The target is a bacterial protein of the DinB family. The site lies mainly on two strands joined by a short loop, with neighbouring helices alongside, and the binder is a nanobody. Nothing here has been measured: structures and outcomes alike come from computation.

Target sequence: MNDRELFARFWQDEAPRFRRVLEALPEDQLDFRPHERSRSARELAWTIADVTSLLAKFLGTGEAHWELHAPPASLEGIVSAYERASQAVAQELAKADDGRWDGWTGRLLAQGELVWEAPFREMAWGYLFDLIHHRGQLSVYIRPMGGRVPAIYGPSGDFPTA

Starting nanobody: DVQLVESGGGLVQAGGSLRLSCAASGFTISSSSTYWGRQAPGKGREWVSGISPGTNNPAYASSVKGRFTISRDNAKNTLYLQMNNLKPEDTALYYCVKVDFPKGFFGDIEEVKHYWGQGTQVTVSS

A model of the two together, with the target as the first chain:
């Protein structure tokens, strides 16, 4: 199994886990922050959807242009944005080839400035690791928000059998 | 000290050509991420063209693709931008940038450091 195929397998496994965490958020608590300097649950949930969309654009062209967008007001809006982005990632992975994966340079731009540049395959894994990091941050918010933390890689205190 | 000094700007009529130079010192241009950016009056910064370290793999913004060519001369430690078929919308301050990426994971974007040249003005009259 080459690197592109391994990434695609892990994406297939991880994609429903992101949705599971998003869907576990209590809607009436989306503005919760654990600290005044922390992102709200809404902002962090939106980051997961938005970065997934950037991953799809990156996989398609080797570039992503990060633009500031206001988060959707509803949880349903955030989950729908994530689902569209996740489907776009799967579509781009189905079209990807080893020539691009192993030979291209990837770029991330923000506000007209280059903020990341690396081999395409390293950036693909970087996106996935960033998403998993944010999912972990968001999971910690769920119980203080009054929700139940879902099982991800095994049981949680709220779901002892996964 | 990292220094980037741009030159070659000027006034040119639409359809004309200019060649910009960026003389780099304090670092090796072939082993660094470097790019040309531009900023029109009252507008945000725009990434124009870059070349990857360790490869000779140029990239271009869609607005300049086919008209601009980036290159570097490793012996002179200099980045170039050949600009052909210039349009009035290409009018801007053009600057070169060195970017230092922190080691590690994609999520350290806030630790990315940019070193800016002073820029060279390009004005394209219609």
């Amino acid at each position: 199994m080459n690197d592109r195929e391994l990434f695609a397998r892990f994406w297939q496994d991880e994609a429903p886990r992101f949705r599971r965490v998003l869907e576990a958020l209590p809607e009436d608590q989306l503005d919760f922050r654990p600290h005044e300097r922390s992102r709200s649950a809404r902002e962090l949930a939106w980051t997961i959807a938005d970065v997934t969309s950037l991953l799809a654009k990156f996989l398609g062209t080797g570039e992503a242009h990060w633009e500031l967008h206001a988060p959707p007001a509803s949880l349903e809006g955030i989950v729908s944005a994530y689902e569209r982005a996740s489907q776009a990632v799967a579509q781009e992975l189905a079209k990807a080839d080893d020539g691009r994966w192993d030979g291209w340079t990837g770029r991330l731009l923000a506000q007209g400035e280059l903020v990341w540049e690396a081999p395409f395959r390293e950036m693909a894994w970087g996106y996935l690791f960033d998403l998993i990091h944010h999912r972990g941050q968001l999971s910690v918010y769920i119980r203080p928000m009054g929700g139940r933390v879902p099982a991800i890689y095994g049981p949680s205190g709220d779901f002892p059998t996964a | 000290d990292v220094q980037l000094v741009e030159s070659g700007g000027g006034l040119v009529q639409a359809g004309g050509s200019l060649r910009l130079s960026c003389a780099a010192s304090g670092f090796t241009i072939s082993s660094s991420s470097t790019y040309w950016g531009r900023q029109a009056p009252g507008k945000g910064r725009e990434w124009v063209s870059g070349i990857s370290p360790g490869t000779n793999n140029p990239a271009y913004a869609s607005s300049v693709k086919g008209r601009f060519t980036i290159s570097r001369d490793n012996a002179k430690n200099t980045l170039y931008l050949q600009m052909n078929n210039l349009k009035p919308e290409d009018t801007a301050l053009y600057y070169c940038v060195k970017v230092d990426f922190p080691k590690g994971f994609f999520g350290d974007i806030e630790e990315v450091k940019h070193y800016w040249g002073q820029g060279t003005q390009v004005t394209v009259s219609s």

Numbering runs sequentially along each chain, with no antibody scheme. The target's strand from E113 to E117 is the centre of the site. The binder's framework residues R45 and W116 meet target E113, R45 through a salt bridge, while binder W47 lies against target R107 and L109 and makes a backbone hydrogen bond with G112. The binder's CDR3 covers target L114 to E117 and reaches the helix carrying G126, Y127 and D130.

Each step mutates the binder and is compared with the incumbent, the best design so far.

## Step 1: positions 35 and 52

I'd call Y35->V + S52->G a heavy loser for predicted binding. In CDR1, Y35 rests on target L114, and in CDR2, S52 hydrogen-bonds to target T105 and R107. The variant has no reliable pose. Valine has less reach and glycine has no hydroxyl, so either loss could matter.

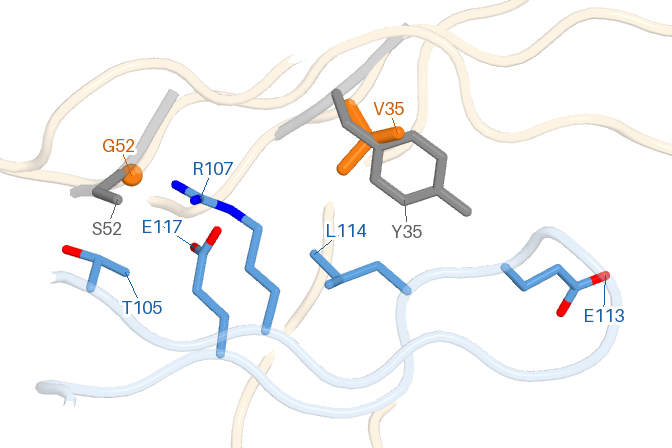
Y35->V and S52->G laid onto the incumbent's pose near target T105, R107 and L114, with old side chains gray, new ones orange and target residues blue. Throughout, dashed lines are the polar contacts of just the one model drawn; a bond that most other predictions lack is treated as absent in the text.

## Step 2: positions 35, 106 and 112

Y35->L + F106->W + V112->M leaves the predicted hold on the target far looser. In CDR3, F106 sits against target L108, G126, Y127 and D130, while V112 only grazes V115 and W116. The variant cannot be placed with confidence. Tryptophan may crowd the helix, but Y35 also loses its ring, and the effects cannot be separated.

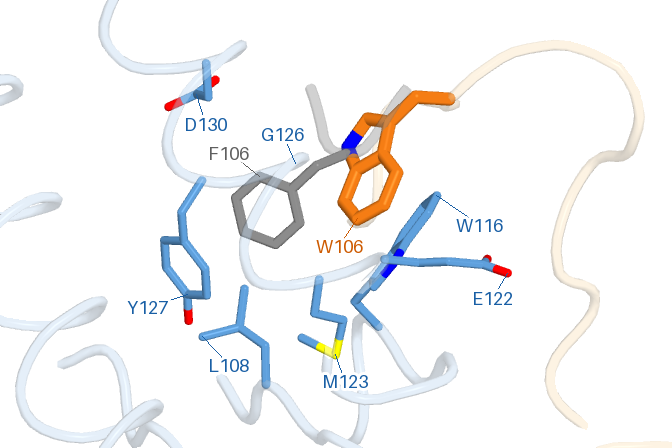
F106->W laid onto the incumbent's pose near target L108, G126, Y127 and D130.

## Step 3: positions 101, 102 and 109

If F101->P + P102->S + I109->P is made, binding is predicted to be much poorer. All three are CDR3 contacts: F101 spans target L114 to E117, P102 meets W116, and I109 meets V115. No dependable pose remains. Adding two prolines and removing another may reshape the loop, besides taking away hydrophobic surface.

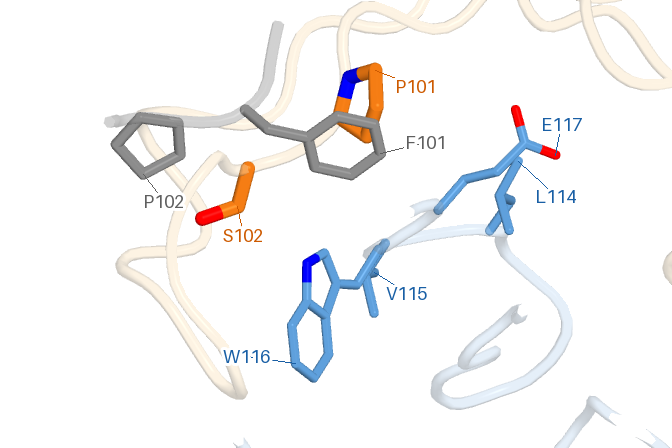
F101->P and P102->S beside target L114, V115, W116 and E117.

## Step 4: position 106

I'd call F106->I neutral for predicted binding, so the starting design stays. Isoleucine keeps the contact with target G126 and adds F129, but gives up L108, Y127 and D130. Binder S52 also loses its hydrogen bond to target T105. An aromatic ring appears dispensable at 106, at least when another nonpolar side chain replaces it.

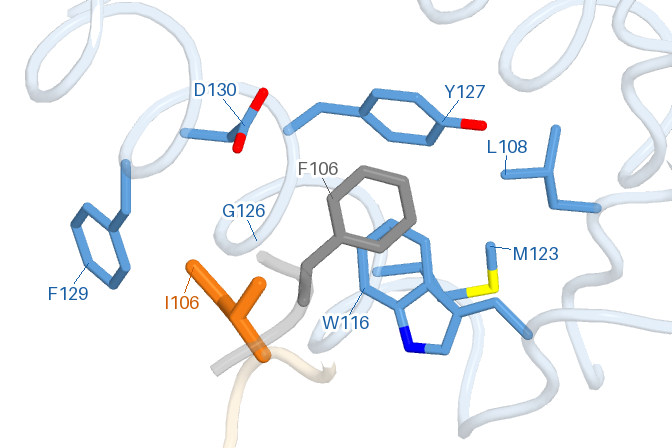
F106->I among target L108, G126, Y127, F129 and D130.

## Step 5: positions 35 and 109

Y35->R + I109->R leaves the modelled grip much weaker. The original side chains lie on target L114 and V115 respectively, and the variant finds no convincing pose. Both partners are hydrophobic, so a plausible cost is placing charged groups where they would shed water with little in return.

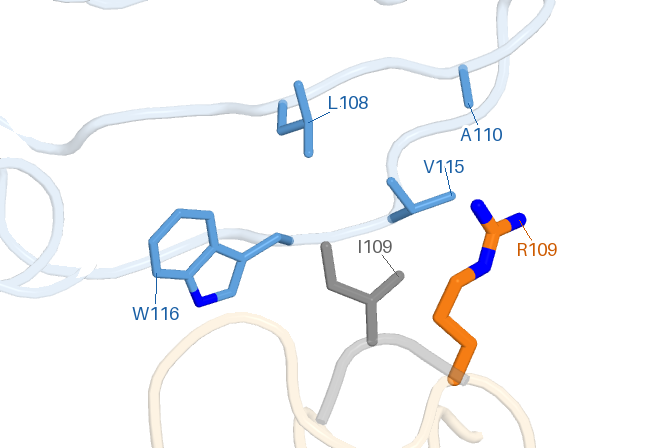
I109->R near target L108, A110, V115 and W116.

## Step 6: position 104

If G104->Y is made, binding is predicted to be better, and this design becomes the incumbent. The CDR3 glycine only brushes target W116, and the tyrosine has no consistent target contact. Elsewhere, binder T55 gains a hydrogen bond to target T105. The local contacts do not explain the gain; replacing a flexible glycine may steady the loop.

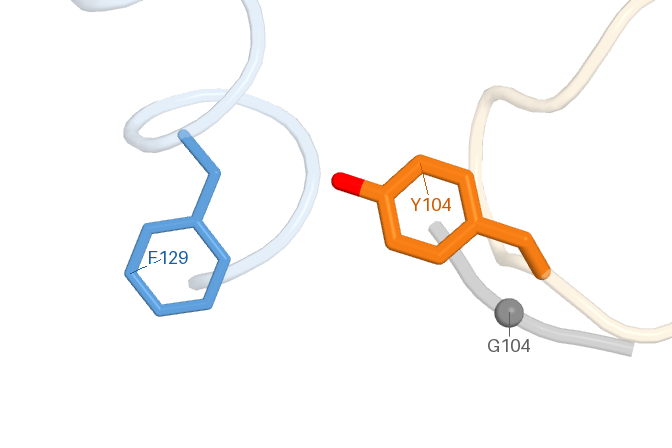
G104->Y with target F129.

## Step 7: position 59

I'd call A59->E a loser for predicted binding, by a wide margin. This CDR2 alanine is only just in contact with target R107, yet the glutamate variant has no trustworthy pose. A salt bridge to R107 might look available, but the larger, charged side chain may crowd this edge or be repelled by target E63. The contacts cannot settle which, if either.

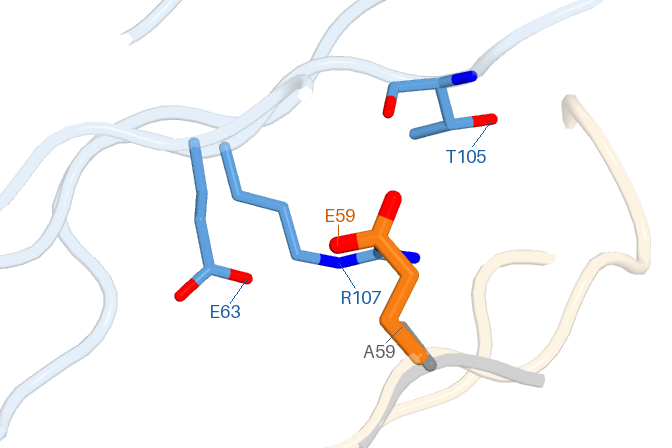
A59->E laid onto the incumbent's pose near target E63, T105 and R107.

## Step 8: positions 35, 101 and 106

Y35->R + F101->I + F106->Y leaves the computed hold far looser. The mutations alter the contacts with target L114, the rest of its strand, and the patch between L108 and the helix. No pose is well supported. Arginine at 35 recurs from step 5, which makes it a suspect, though the new hydroxyl at 106 could also be costly.

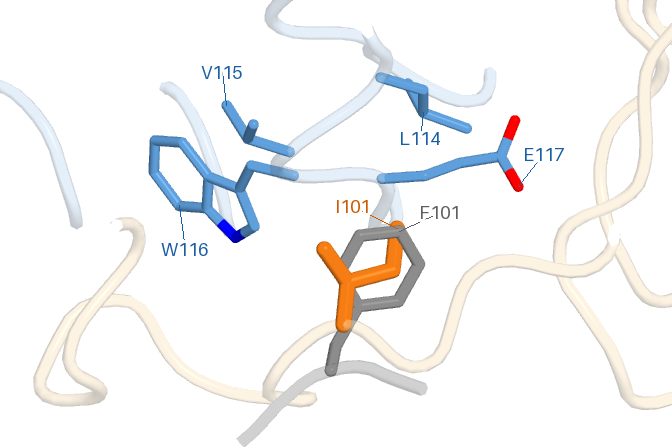
F101->I beside target L114, V115, W116 and E117.

## Step 9: position 101

If F101->I is made alone, predicted binding is comparable, and the incumbent stays. Isoleucine covers the same target residues, L114 to E117, although binder F106 loses touch with target Y127. Hydrophobic bulk seems sufficient here without a ring. The loss in step 8 therefore probably involves its other mutations.

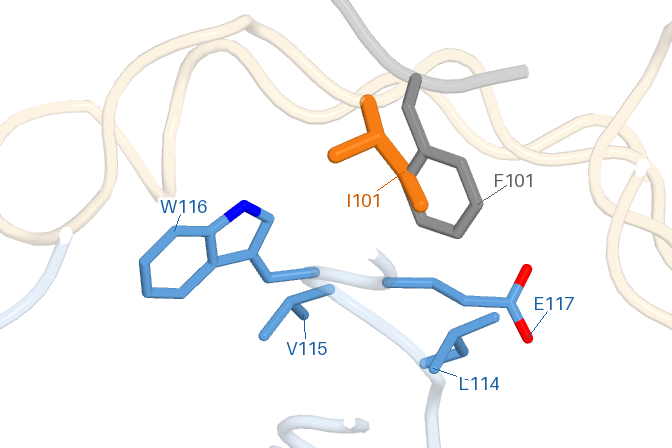
F101->I on its own, against target L114, V115, W116 and E117.

## Step 10: positions 101 and 107

I'd call F101->L + G107->V a winner for predicted binding, and both mutations carry forward. Leucine retains the contacts with target L114 to E117. In CDR3, G107 has no steady partner, whereas valine just reaches target D130.

The hydrogen bonds rearrange too. Binder Y35 and Y95 gain bonds to target E113, and S52 gains one to E117, while the bonds from S33 to E117 and T55 to T105 disappear. The binder may be seating better on the strand, but neither mutation can be credited alone.

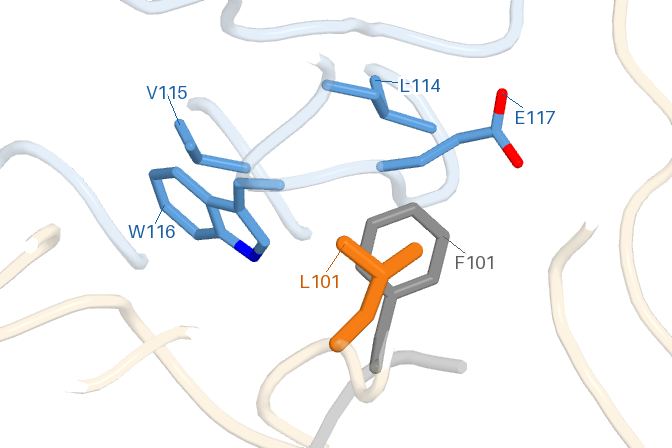
F101->L against target L114, V115, W116 and E117.

## Step 11: positions 101, 105 and 109

L101->I + F105->Y + I109->Q leaves the predicted hold much looser. The pose shifts, and I101 keeps only target V115 and W116. CDR3 residue F105 lies against target W116, G126 and F129, but tyrosine merely grazes W116. Glutamine at 109 abandons target W66 and V115 for a faint contact with H133.

Binder F106 picks up target V51, but the hydrogen bonds gained in step 10 vanish. Since isoleucine at 101 is tolerated in step 9, the added polarity at 105 and 109 is the likelier cause.

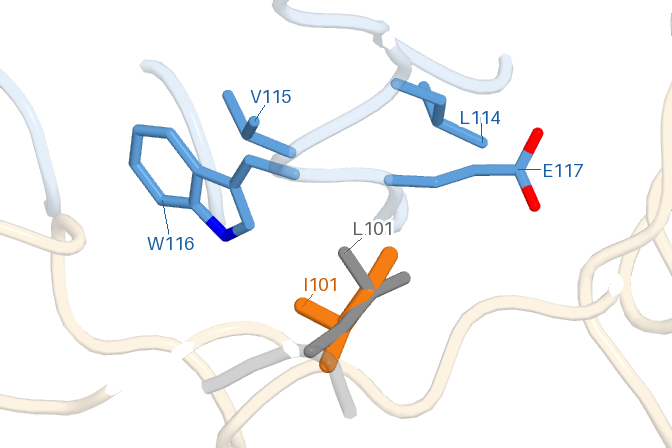
L101->I near target L114, V115, W116 and E117.

## Step 12: positions 35, 106 and 112

If Y35->F + F106->W + V112->A is made, binding is expected to be far poorer. In the incumbent, Y35 hydrogen-bonds to target E113 and the L114 backbone, F106 lies against W66, L108 and W116, and V112 rests on V115. The variant yields no credible pose. Losing the hydroxyl at 35, enlarging 106 and trimming 112 could each contribute.

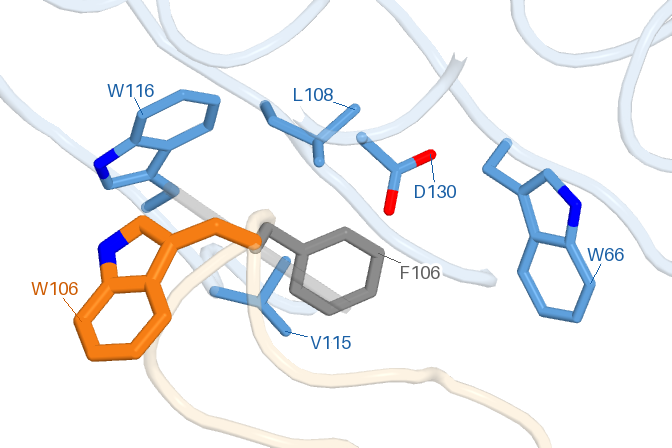
F106->W among target W66, L108, V115, W116 and D130.

## Step 13: positions 104, 105 and 106

I'd call Y104->R + F105->S + F106->Y a major loser for predicted binding. Arginine skims target W116, as Y104 now does. The two phenylalanines give up close packing: S105 only brushes W116, and Y106 only brushes W116 and D130. Binder P102 also leaves target W116, and the bonds from S52 to E117 and Y95 to E113 go. This more polar loop seems poorly suited to the target's hydrophobic patch.

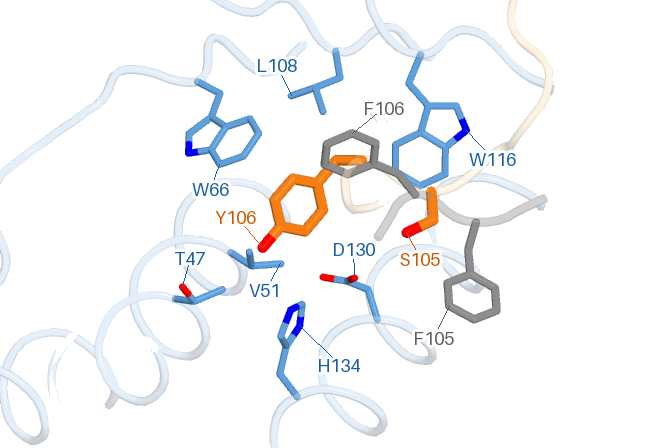
F105->S and F106->Y near target V51, W66, L108, W116 and D130.

## Step 14: positions 52 and 112

S52->H + V112->W leaves the modelled hold far weaker. S52 hydrogen-bonds to target E117, and V112 sits on target V115. With both replaced by bulky rings, the binder has no reliable placement. Crowding at either position is a reasonable guess.

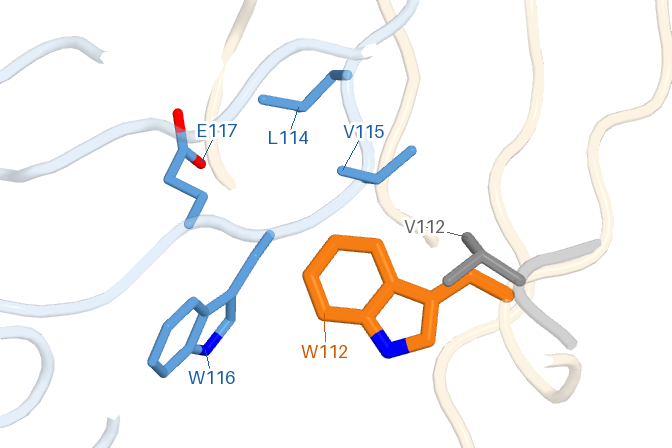
V112->W laid onto the incumbent's pose near target L114, V115, W116 and E117.

## Step 15: positions 35, 101 and 105

If Y35->N + L101->I + F105->I is made, binding is predicted to be much poorer. The original residues cover the target strand from E113 to E117, along with G126 and F129, and the variant has no well-defined pose. Asparagine can hydrogen-bond but lacks tyrosine's reach, and I105 offers less surface than phenylalanine. These look more suspect than the conservative change at 101.

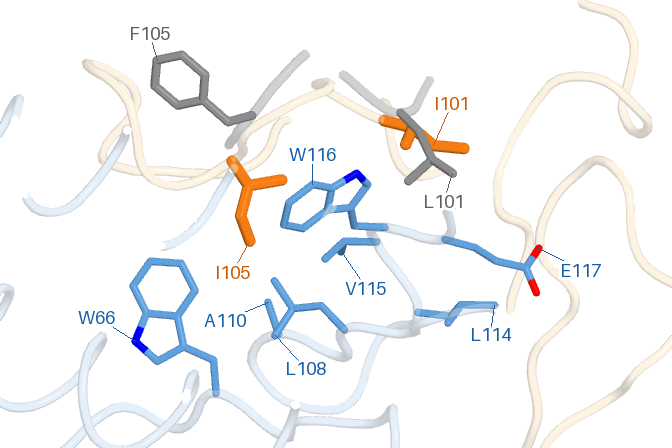
L101->I and F105->I near target W66, L108 and L114 to E117.

## Step 16: positions 101, 106 and 107

I'd call L101->I + F106->P + V107->A a winner for predicted binding, and it becomes the incumbent. I101 keeps target L114, W116 and E117 but drops V115. P106 keeps L108 and W116 and exchanges W66 for V115, while A107 loses valine's faint contact with D130.

Binder F105 gains target V51 and W66, and S33 regains its hydrogen bond to E117. The bonds from Y35 and Y95 to target E113 are lost, as is the P102 contact with W116. A compact proline may shape the loop and leave F105 more room, though the three mutations are not separated.

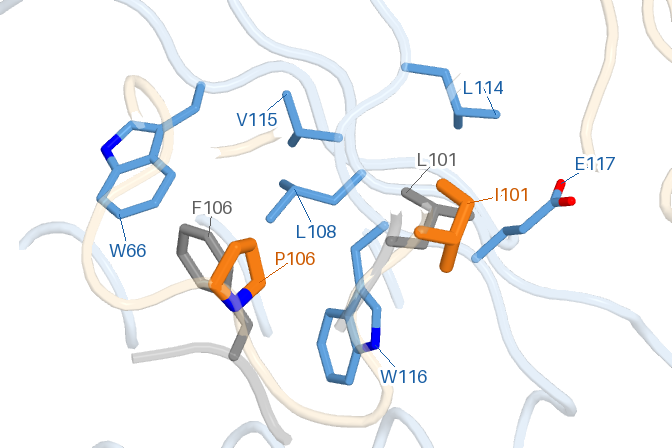
L101->I and F106->P against target W66, L108 and L114 to E117.

## The resulting design

The best design overall is the one from step 16. It carries F101->I + G104->Y + F106->P + G107->A relative to the start, and is predicted to bind far better, with a confidently modelled interface.

Final sequence: DVQLVESGGGLVQAGGSLRLSCAASGFTISSSSTYWGRQAPGKGREWVSGISPGTNNPAYASSVKGRFTISRDNAKNTLYLQMNNLKPEDTALYYCVKVDIPKYFPADIEEVKHYWGQGTQVTVSS

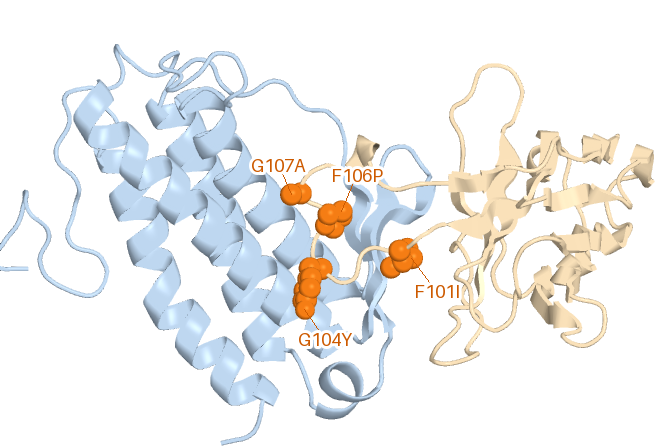
The whole final complex, with the target pale blue, the binder pale orange and side chains that differ from the start as orange spheres.

## What this target wants

The predictions favor hydrophobic CDR3 side chains over the target's strands and adjacent helices. Binder 101 suits phenylalanine, leucine or isoleucine against target L114, W116 and E117. F105 ends up as the broadest contact, meeting target V51, W66, L108, W116, Y127 and D130. Position 106 accepts smaller nonpolar residues, including proline, while I109 and V112 cover target V115. Replacing glycine with tyrosine at 104 is favored, probably indirectly.

Around this core, the models favor keeping binder Y35 and H114 hydrogen-bonded to the target L114 backbone, and S33 to target E117. Framework R45, W47 and W116 hold their contacts in the final design but are never varied.

The predictions disfavor glutamate at binder 59. They also argue against replacing Y35, S52, F105, I109 or V112, and against tryptophan or tyrosine at 106. Those mutations appear only in combinations, so their individual costs remain uncertain.